Side-chain replacements in a nanobody directed at a Sutterella peptidase-domain protein

The target is a peptidase S24/S26A/S26B/S26C domain-containing protein from Sutterella. The site spans several strands and neighbouring loops, where hydrophobic side chains lie among charged ones.

Target sequence: MTPSPAPDELKPQSSVRRRMGLVCRNTHRYQLVRLSLFAGCGFPSPAADCRDERVTLDQILVRRPLSSFLIEVDGDAMADAGILAGDILVIDRSAEQRSGSIVLASYLGEFVVRRLRFDAKGKPELHAENSQYRTAVIRPREGDQFDIEGVAVGLTRELT

Starting nanobody (VHH): QVQLVESGGGLVQAGGSLRLSCAASGSSISDNSVGWYRQAPGKQRELVAAIMRFGWITYADSVKGRFTISRDNAKNTVYLQMNSLKPGDTAVYYCNLRISLYLRLTNYWGQGTQVTVSS

Here is the predicted structure of the unmutated complex.
Amino acid sequence: MTPSPAPDELKPQSSVRRRMGLVCRNTHRYQLVRLSLFAGCGFPSPAADCRDERVTLDQILVRRPLSSFLIEVDGDAMADAGILAGDILVIDRSAEQRSGSIVLASYLGEFVVRRLRFDAKGKPELHAENSQYRTAVIRPREGDQFDIEGVAVGLTRELT
Amino acid sequence: QVQLVESGGGLVQAGGSLRLSCAASGSSISDNSVGWYRQAPGKQRELVAAIMRFGWITYADSVKGRFTISRDNAKNTVYLQMNSLKPGDTAVYYCNLRISLYLRLTNYWGQGTQVTVSS
């Protein structure tokens, strides 16, 4: 039997292991080769080879670096959405929050990563997605400390 | 360096209205959570109304339908329109600005403005 931290009616467990900082535009240390699947002469290439471009991960994952930051995930509340402990999420503070967005929220002094939904009255709900325990839904009450800090727009994971 | 200055408090008869203002300096209220709290003697400070950074507005049940929070980002000012005031609304009202800088949460408070509702 699992010892229960039982945070559903109380303060939820944090989904943030640590802040990783601002998304930095100076990422020259981590350059990758972008391979073109169809390497015709139709792609512009200033480097004289249409197939070889240098990119960084932030160029692929981060649309608005000035409003984005990185977090490391703690816990497994969103495992069924493919977000695991140790993952690095890109959080964009200026991205539009829609029903179905995965958000980083502050609730009762903790930071959580959850799926945003709205009930029939338009009130926000934060849904965990983990088939290994009962889905917890956070329904902020009037007066609760609650805000959405940003939308999770990208994820990276080191494999092995 | 962040300062919040409340104004608009005073003595008012039950059933009357007041409009509180909170002028912020040293930081923008845009893209941050702002709100009004109150504290009556011998009681804990309680939320009255807040505008979250994502736009959701919440009110304490005791003021819902009577109070309206708003903000003017160009003037860097938060307002609380208080209608149908009751003696139980008597308290010091505090403006709050909650800044989340990459998850470092900082709360700034004004000095408070007294609201007294006489019967």

All structures and binding effects described here are computed predictions, not measurements. Residues are numbered sequentially along each chain, without an antibody scheme. Each candidate is built from the best design so far and compared with it.

1. Met52→Trp alters a CDR2 residue that rests against target Asp147. The candidate is predicted to bind more weakly. Trp52 meets target Phe146 instead, and binder Ser33 gains a hydrogen bond to target Asp147, but binder Thr58 and Tyr59 lose theirs to target Glu142. The larger ring may displace the loop.

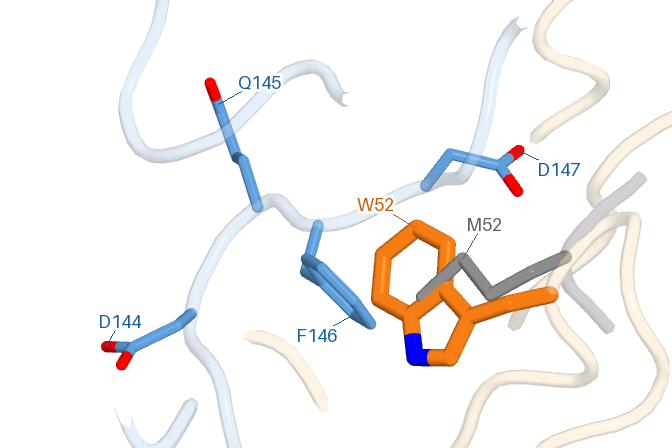
Met52→Trp, with the old side chain in gray, the new one in orange and target Asp144, Gln145, Phe146 and Asp147 in blue. Throughout, dashed lines are the polar contacts of just the one model drawn; the description keeps to bonds found in a majority of the models.

2. Trp56→Gly removes a CDR2 ring lying on target Pro124 and Phe146. Predicted binding is far weaker. No reliable placement of the nanobody emerges, plausibly because glycine cannot cover this hydrophobic surface.

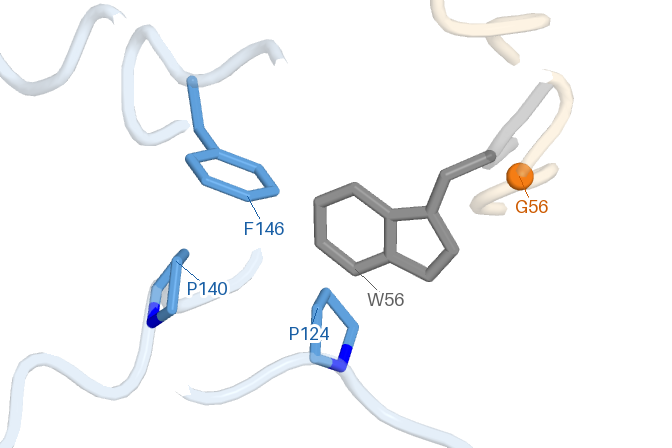
Trp56→Gly beside target Pro124, Pro140 and Phe146.

3. Arg53→Ser and Thr58→His are combined in CDR2. Arg53 hydrogen-bonds to the backbone of target Arg93, Ile148 and Glu149, and Thr58 to target Glu142. The pair is predicted to destabilize the complex greatly. The bound arrangement is uncertain. Serine is probably too short to make arginine's bonds, although histidine may also contribute.

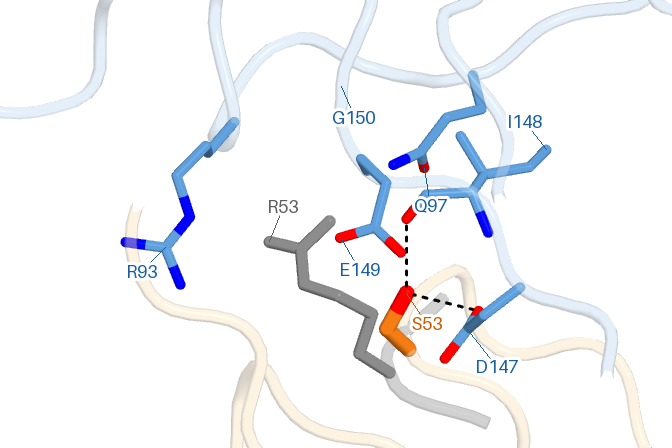
Arg53→Ser with target Arg93, Asp147, Ile148 and Glu149.

4. Leu103→Met changes a CDR3 residue nestled among target Val16, Arg19, Phe69, Leu104, Phe111 and Glu149. Predicted binding is essentially unchanged, and leucine stays. Methionine keeps all these partners except Glu149, suggesting that its flexible chain fills the largely hydrophobic pocket comparably.

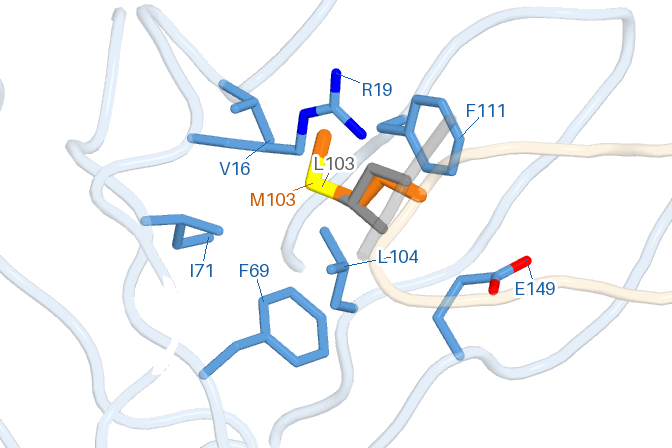
Leu103→Met among target Val16, Arg19, Phe69, Leu104 and Phe111.

5. Arg53→Tyr exchanges only the arginine that bonds to the target backbone at Arg93, Ile148 and Glu149. This is predicted to impair binding severely. No dependable pose is obtained. A single hydroxyl probably cannot replace arginine's several hydrogen-bond donors, whose value seems to outweigh repulsion from target Arg93.

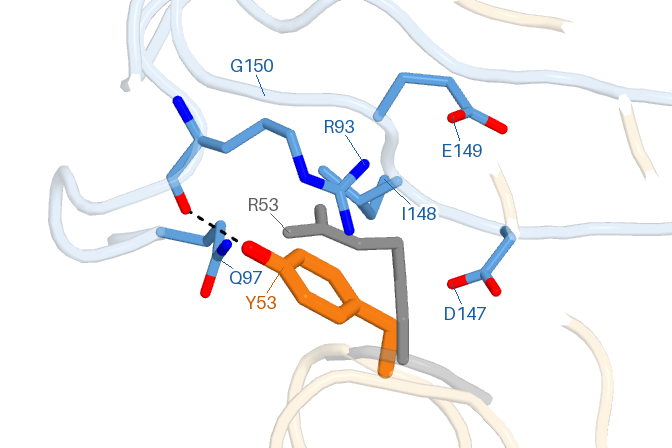
Arg53→Tyr with target Arg93, Asp147, Ile148 and Glu149.

6. Arg98→Tyr replaces a CDR3 residue hydrogen-bonded to target Ser106. Predicted binding is weaker. Tyrosine only grazes target Ser106, Gln145, Asp147 and Glu149, and new contacts elsewhere do not compensate. This acidic patch likely prefers a positive side chain.

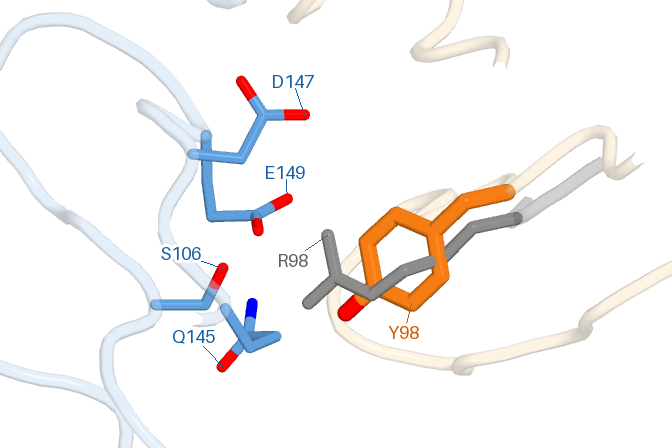
Arg98→Tyr near target Ser106, Gln145, Asp147 and Glu149.

7. Tyr59→Gly in CDR2 accompanies Tyr102→Leu in CDR3. The Tyr59 backbone bonds to target Glu142, while Tyr102 lies against target Leu22 and Phe69. The candidate is predicted to bind more tightly and becomes the best design so far. Leu102 keeps both partners and adds target Gly21. Gly59 only brushes target Glu142, which loses its salt bridge to binder Lys64. Leucine may fit the hydrophobic patch better, but neither replacement is tested alone.

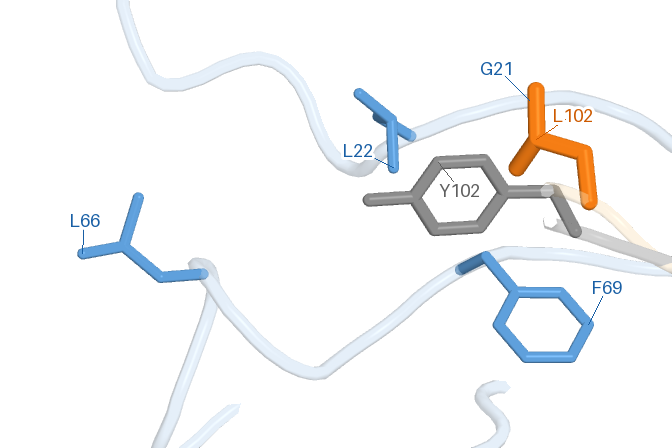
Tyr102→Leu against target Gly21, Leu22, Leu66 and Phe69.

8. Leu103→Ile reshapes the side chain touching target Arg19, Phe69, Leu104, Phe111 and Glu149. The replacement is predicted to destabilize the complex. Isoleucine picks up target Val16 but loses Leu104 and Glu149. Branching next to the backbone may suit this pocket less well than the shape of leucine or methionine.

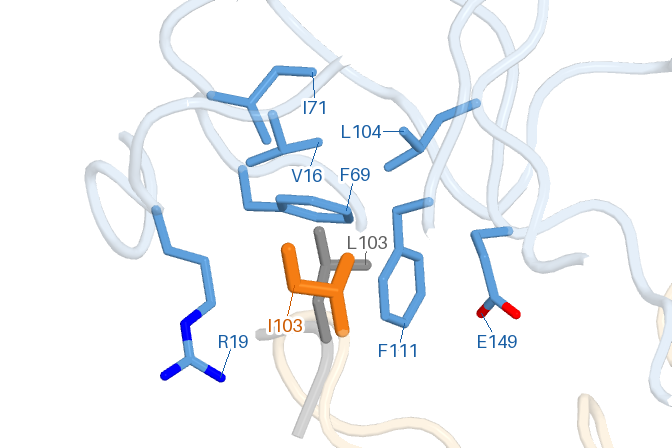
Leu103→Ile among target Val16, Phe69, Leu104, Phe111 and Glu149.

9. Trp56→Gly is paired with Leu102→Tyr. Trp56 covers target Pro124 and Phe146, and Leu102 touches target Gly21, Leu22 and Phe69. Together they are predicted to impair binding. Gly56 makes no lasting contact, while Tyr102 lies on target Arg19 and Leu22 and forms a backbone hydrogen bond with the former. Candidate 2 points to the missing tryptophan as a likely cause, although the penalty here is smaller.

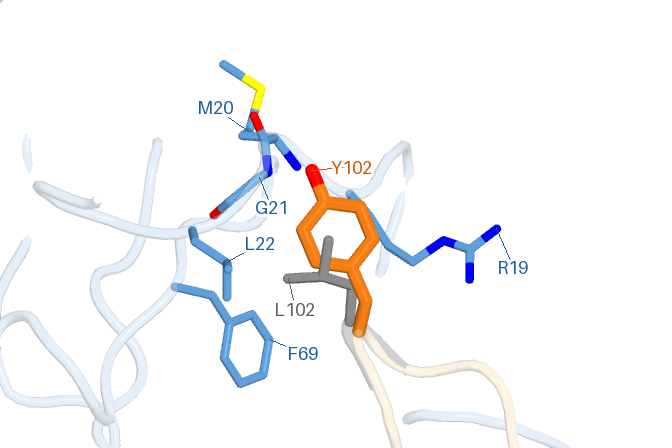
Leu102→Tyr beside target Arg19, Gly21, Leu22 and Phe69.

10. Ser33→Ile in CDR1 joins Trp56→Tyr. Ser33 scarcely reaches target Asp147, whereas Trp56 sits on target Pro124 and Phe146. The candidate is predicted to bind much more weakly. Its pose is too uncertain to assign contacts. A smaller ring, a nonpolar group beside the target aspartate, or both could be responsible.

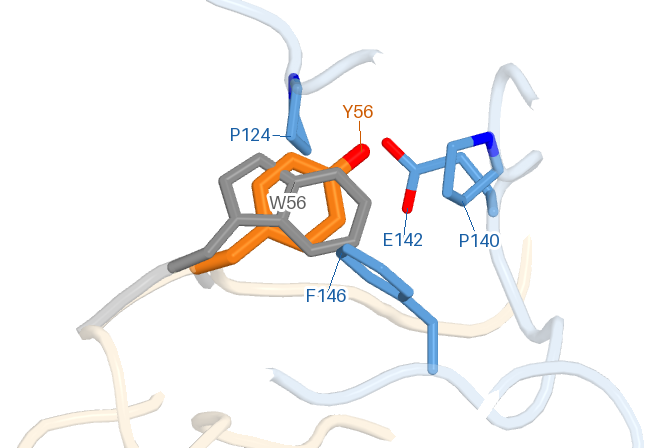
Trp56→Tyr near target Pro124, Pro140, Glu142 and Phe146.

11. Phe54→Val in CDR2 comes with Leu101→Asp in CDR3. Phe54 contacts target Gln97, Pro124, Phe146, Asp147 and Ile148; Leu101 has no consistent partner. Predicted binding is stronger, and both replacements are carried forward. Val54 retains target Gln97 and Ile148, and Asp101 remains unengaged. Binder Trp56 now also reaches target Gln97 and Leu116, and binder Met52 reaches target Phe146. Valine may let its neighbours settle closer, though its effect cannot be separated from the aspartate's.

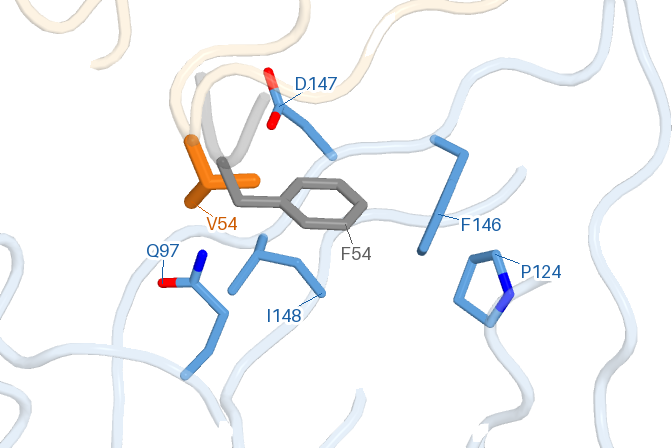
Phe54→Val with target Gln97, Pro124, Phe146, Asp147 and Ile148.

12. Leu105→Ile modifies a CDR3 residue leaning on target Phe111. It is predicted to stabilize the complex and is kept. Isoleucine holds the same contact, while binder Arg98 gains a salt bridge to target Glu149 and binder Ser33 a hydrogen bond to target Asp147. The benefit may be indirect, through the positioning of the loop.

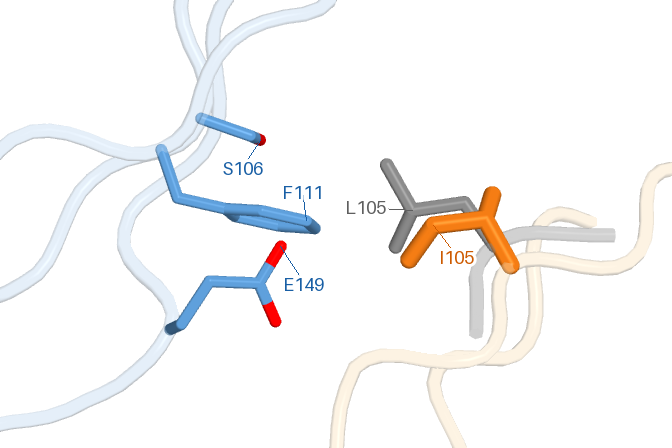
Leu105→Ile beside target Ser106, Phe111 and Glu149.

13. Leu103→Ser puts a small polar residue where leucine contacts target Val16, Arg19, Phe69, Leu104, Phe111 and Glu149. Predicted binding is much weaker. Serine merely skims target Arg19 and Phe111, and binder Ser33 and Arg98 lose polar contacts. Emptying the pocket probably loosens the surrounding interface as well.

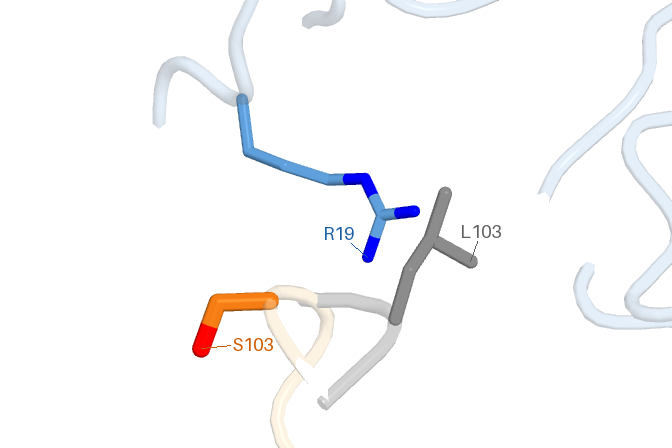
Leu103→Ser near target Arg19, with the old binder superimposed on the new pose.

14. Asp31→Tyr in CDR1 is combined with Leu102→Trp. Asp31 forms a salt bridge and a backbone hydrogen bond with target Arg93, and Leu102 touches target Gly21, Leu22 and Phe69. The candidate is predicted to bind more weakly. Tyr31 keeps only the backbone bond, and Trp102 loses target Gly21. Either the lost charge or the added bulk could explain this.

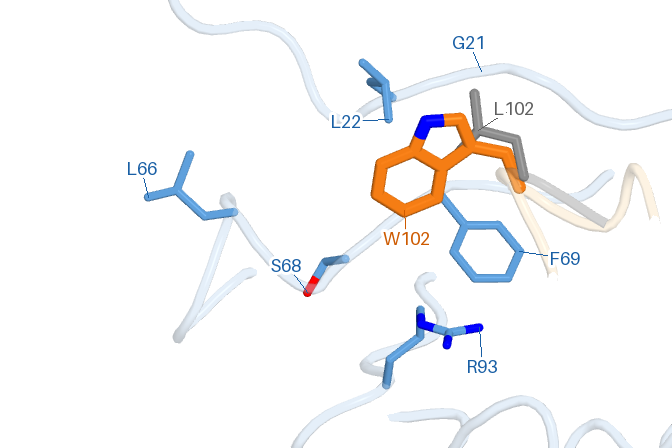
Leu102→Trp with target Gly21, Leu22, Phe69 and Arg93.

15. Val54→Ile is made alongside Arg104→Lys in CDR3. Val54 rests on target Gln97 and Ile148, and binder Arg104 lightly touches target Arg19. The pair is predicted to impair binding. Both new residues keep these contacts, which therefore do not explain the result. Small shifts may matter, since binder Trp56 loses target Gln97, binder Leu103 loses target Val16, and binder Asp61 approaches the like-charged target Glu142.

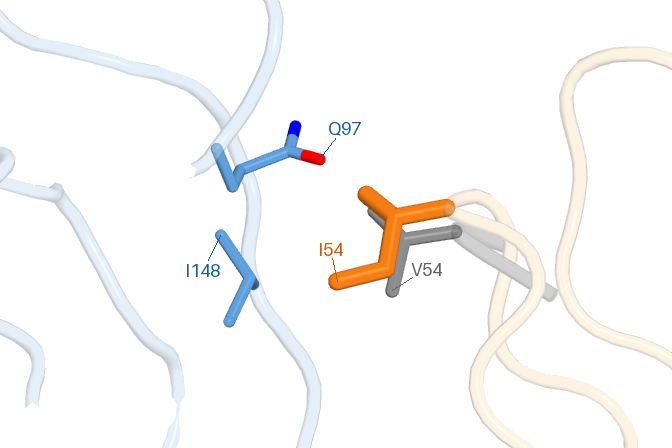
Val54→Ile against target Gln97 and Ile148.

16. Leu102→Met changes the residue lying on target Gly21, Leu22 and Phe69. Predicted binding is about the same, so leucine is retained. Methionine gives up target Leu22 but gains a backbone hydrogen bond to target Arg19, perhaps an even trade.

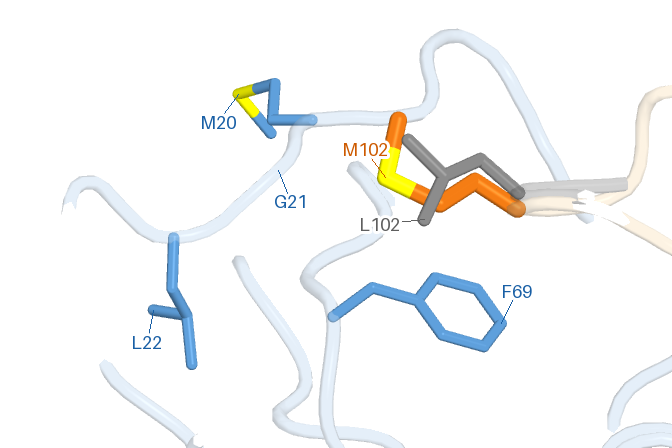
Leu102→Met beside target Met20, Gly21, Leu22 and Phe69.

The best design overall is candidate 12, which carries Phe54→Val, Tyr59→Gly, Leu101→Asp, Tyr102→Leu and Leu105→Ile. It is predicted to bind far more tightly than the starting nanobody, and its interface is modelled with confidence.

Final sequence: QVQLVESGGGLVQAGGSLRLSCAASGSSISDNSVGWYRQAPGKQRELVAAIMRVGWITGADSVKGRFTISRDNAKNTVYLQMNSLKPGDTAVYYCNLRISDLLRITNYWGQGTQVTVSS

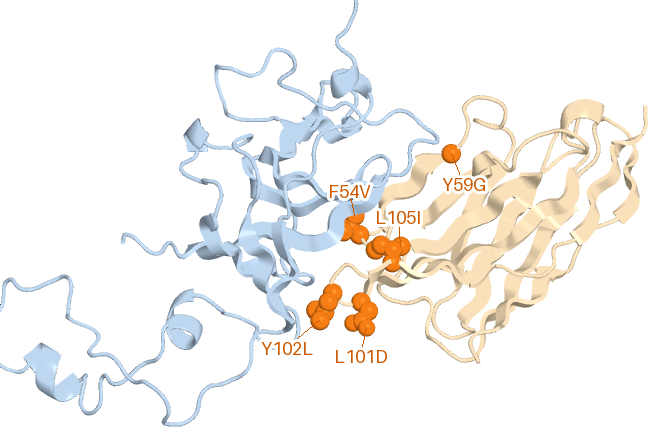
The final complex, with the target in pale blue, the binder in pale orange and side chains that differ from the start as orange spheres.

The predictions favor a binder with hydrophobic anchors in both CDR2 and CDR3. Binder Trp56 covers the target surface around Leu116, Phe118, Pro124 and Phe146, and binder Leu103 fills the pocket by target Phe69, Leu104 and Phe111. Methionine serves about as well as leucine at binder positions 102 and 103, while isoleucine is preferred at 105. Between the anchors, the predictions favor arginine at binder position 53 to bond with the target backbone, and at 98 to pair with target Asp147 and Glu149. Support for binder Asp31, Val54, Gly59 and Asp101, and for leucine over an aromatic ring at 102, comes only from paired replacements. The predictions disfavor glycine at binder position 56, serine or isoleucine at 103, tyrosine at 53 or 98, and tryptophan at 52.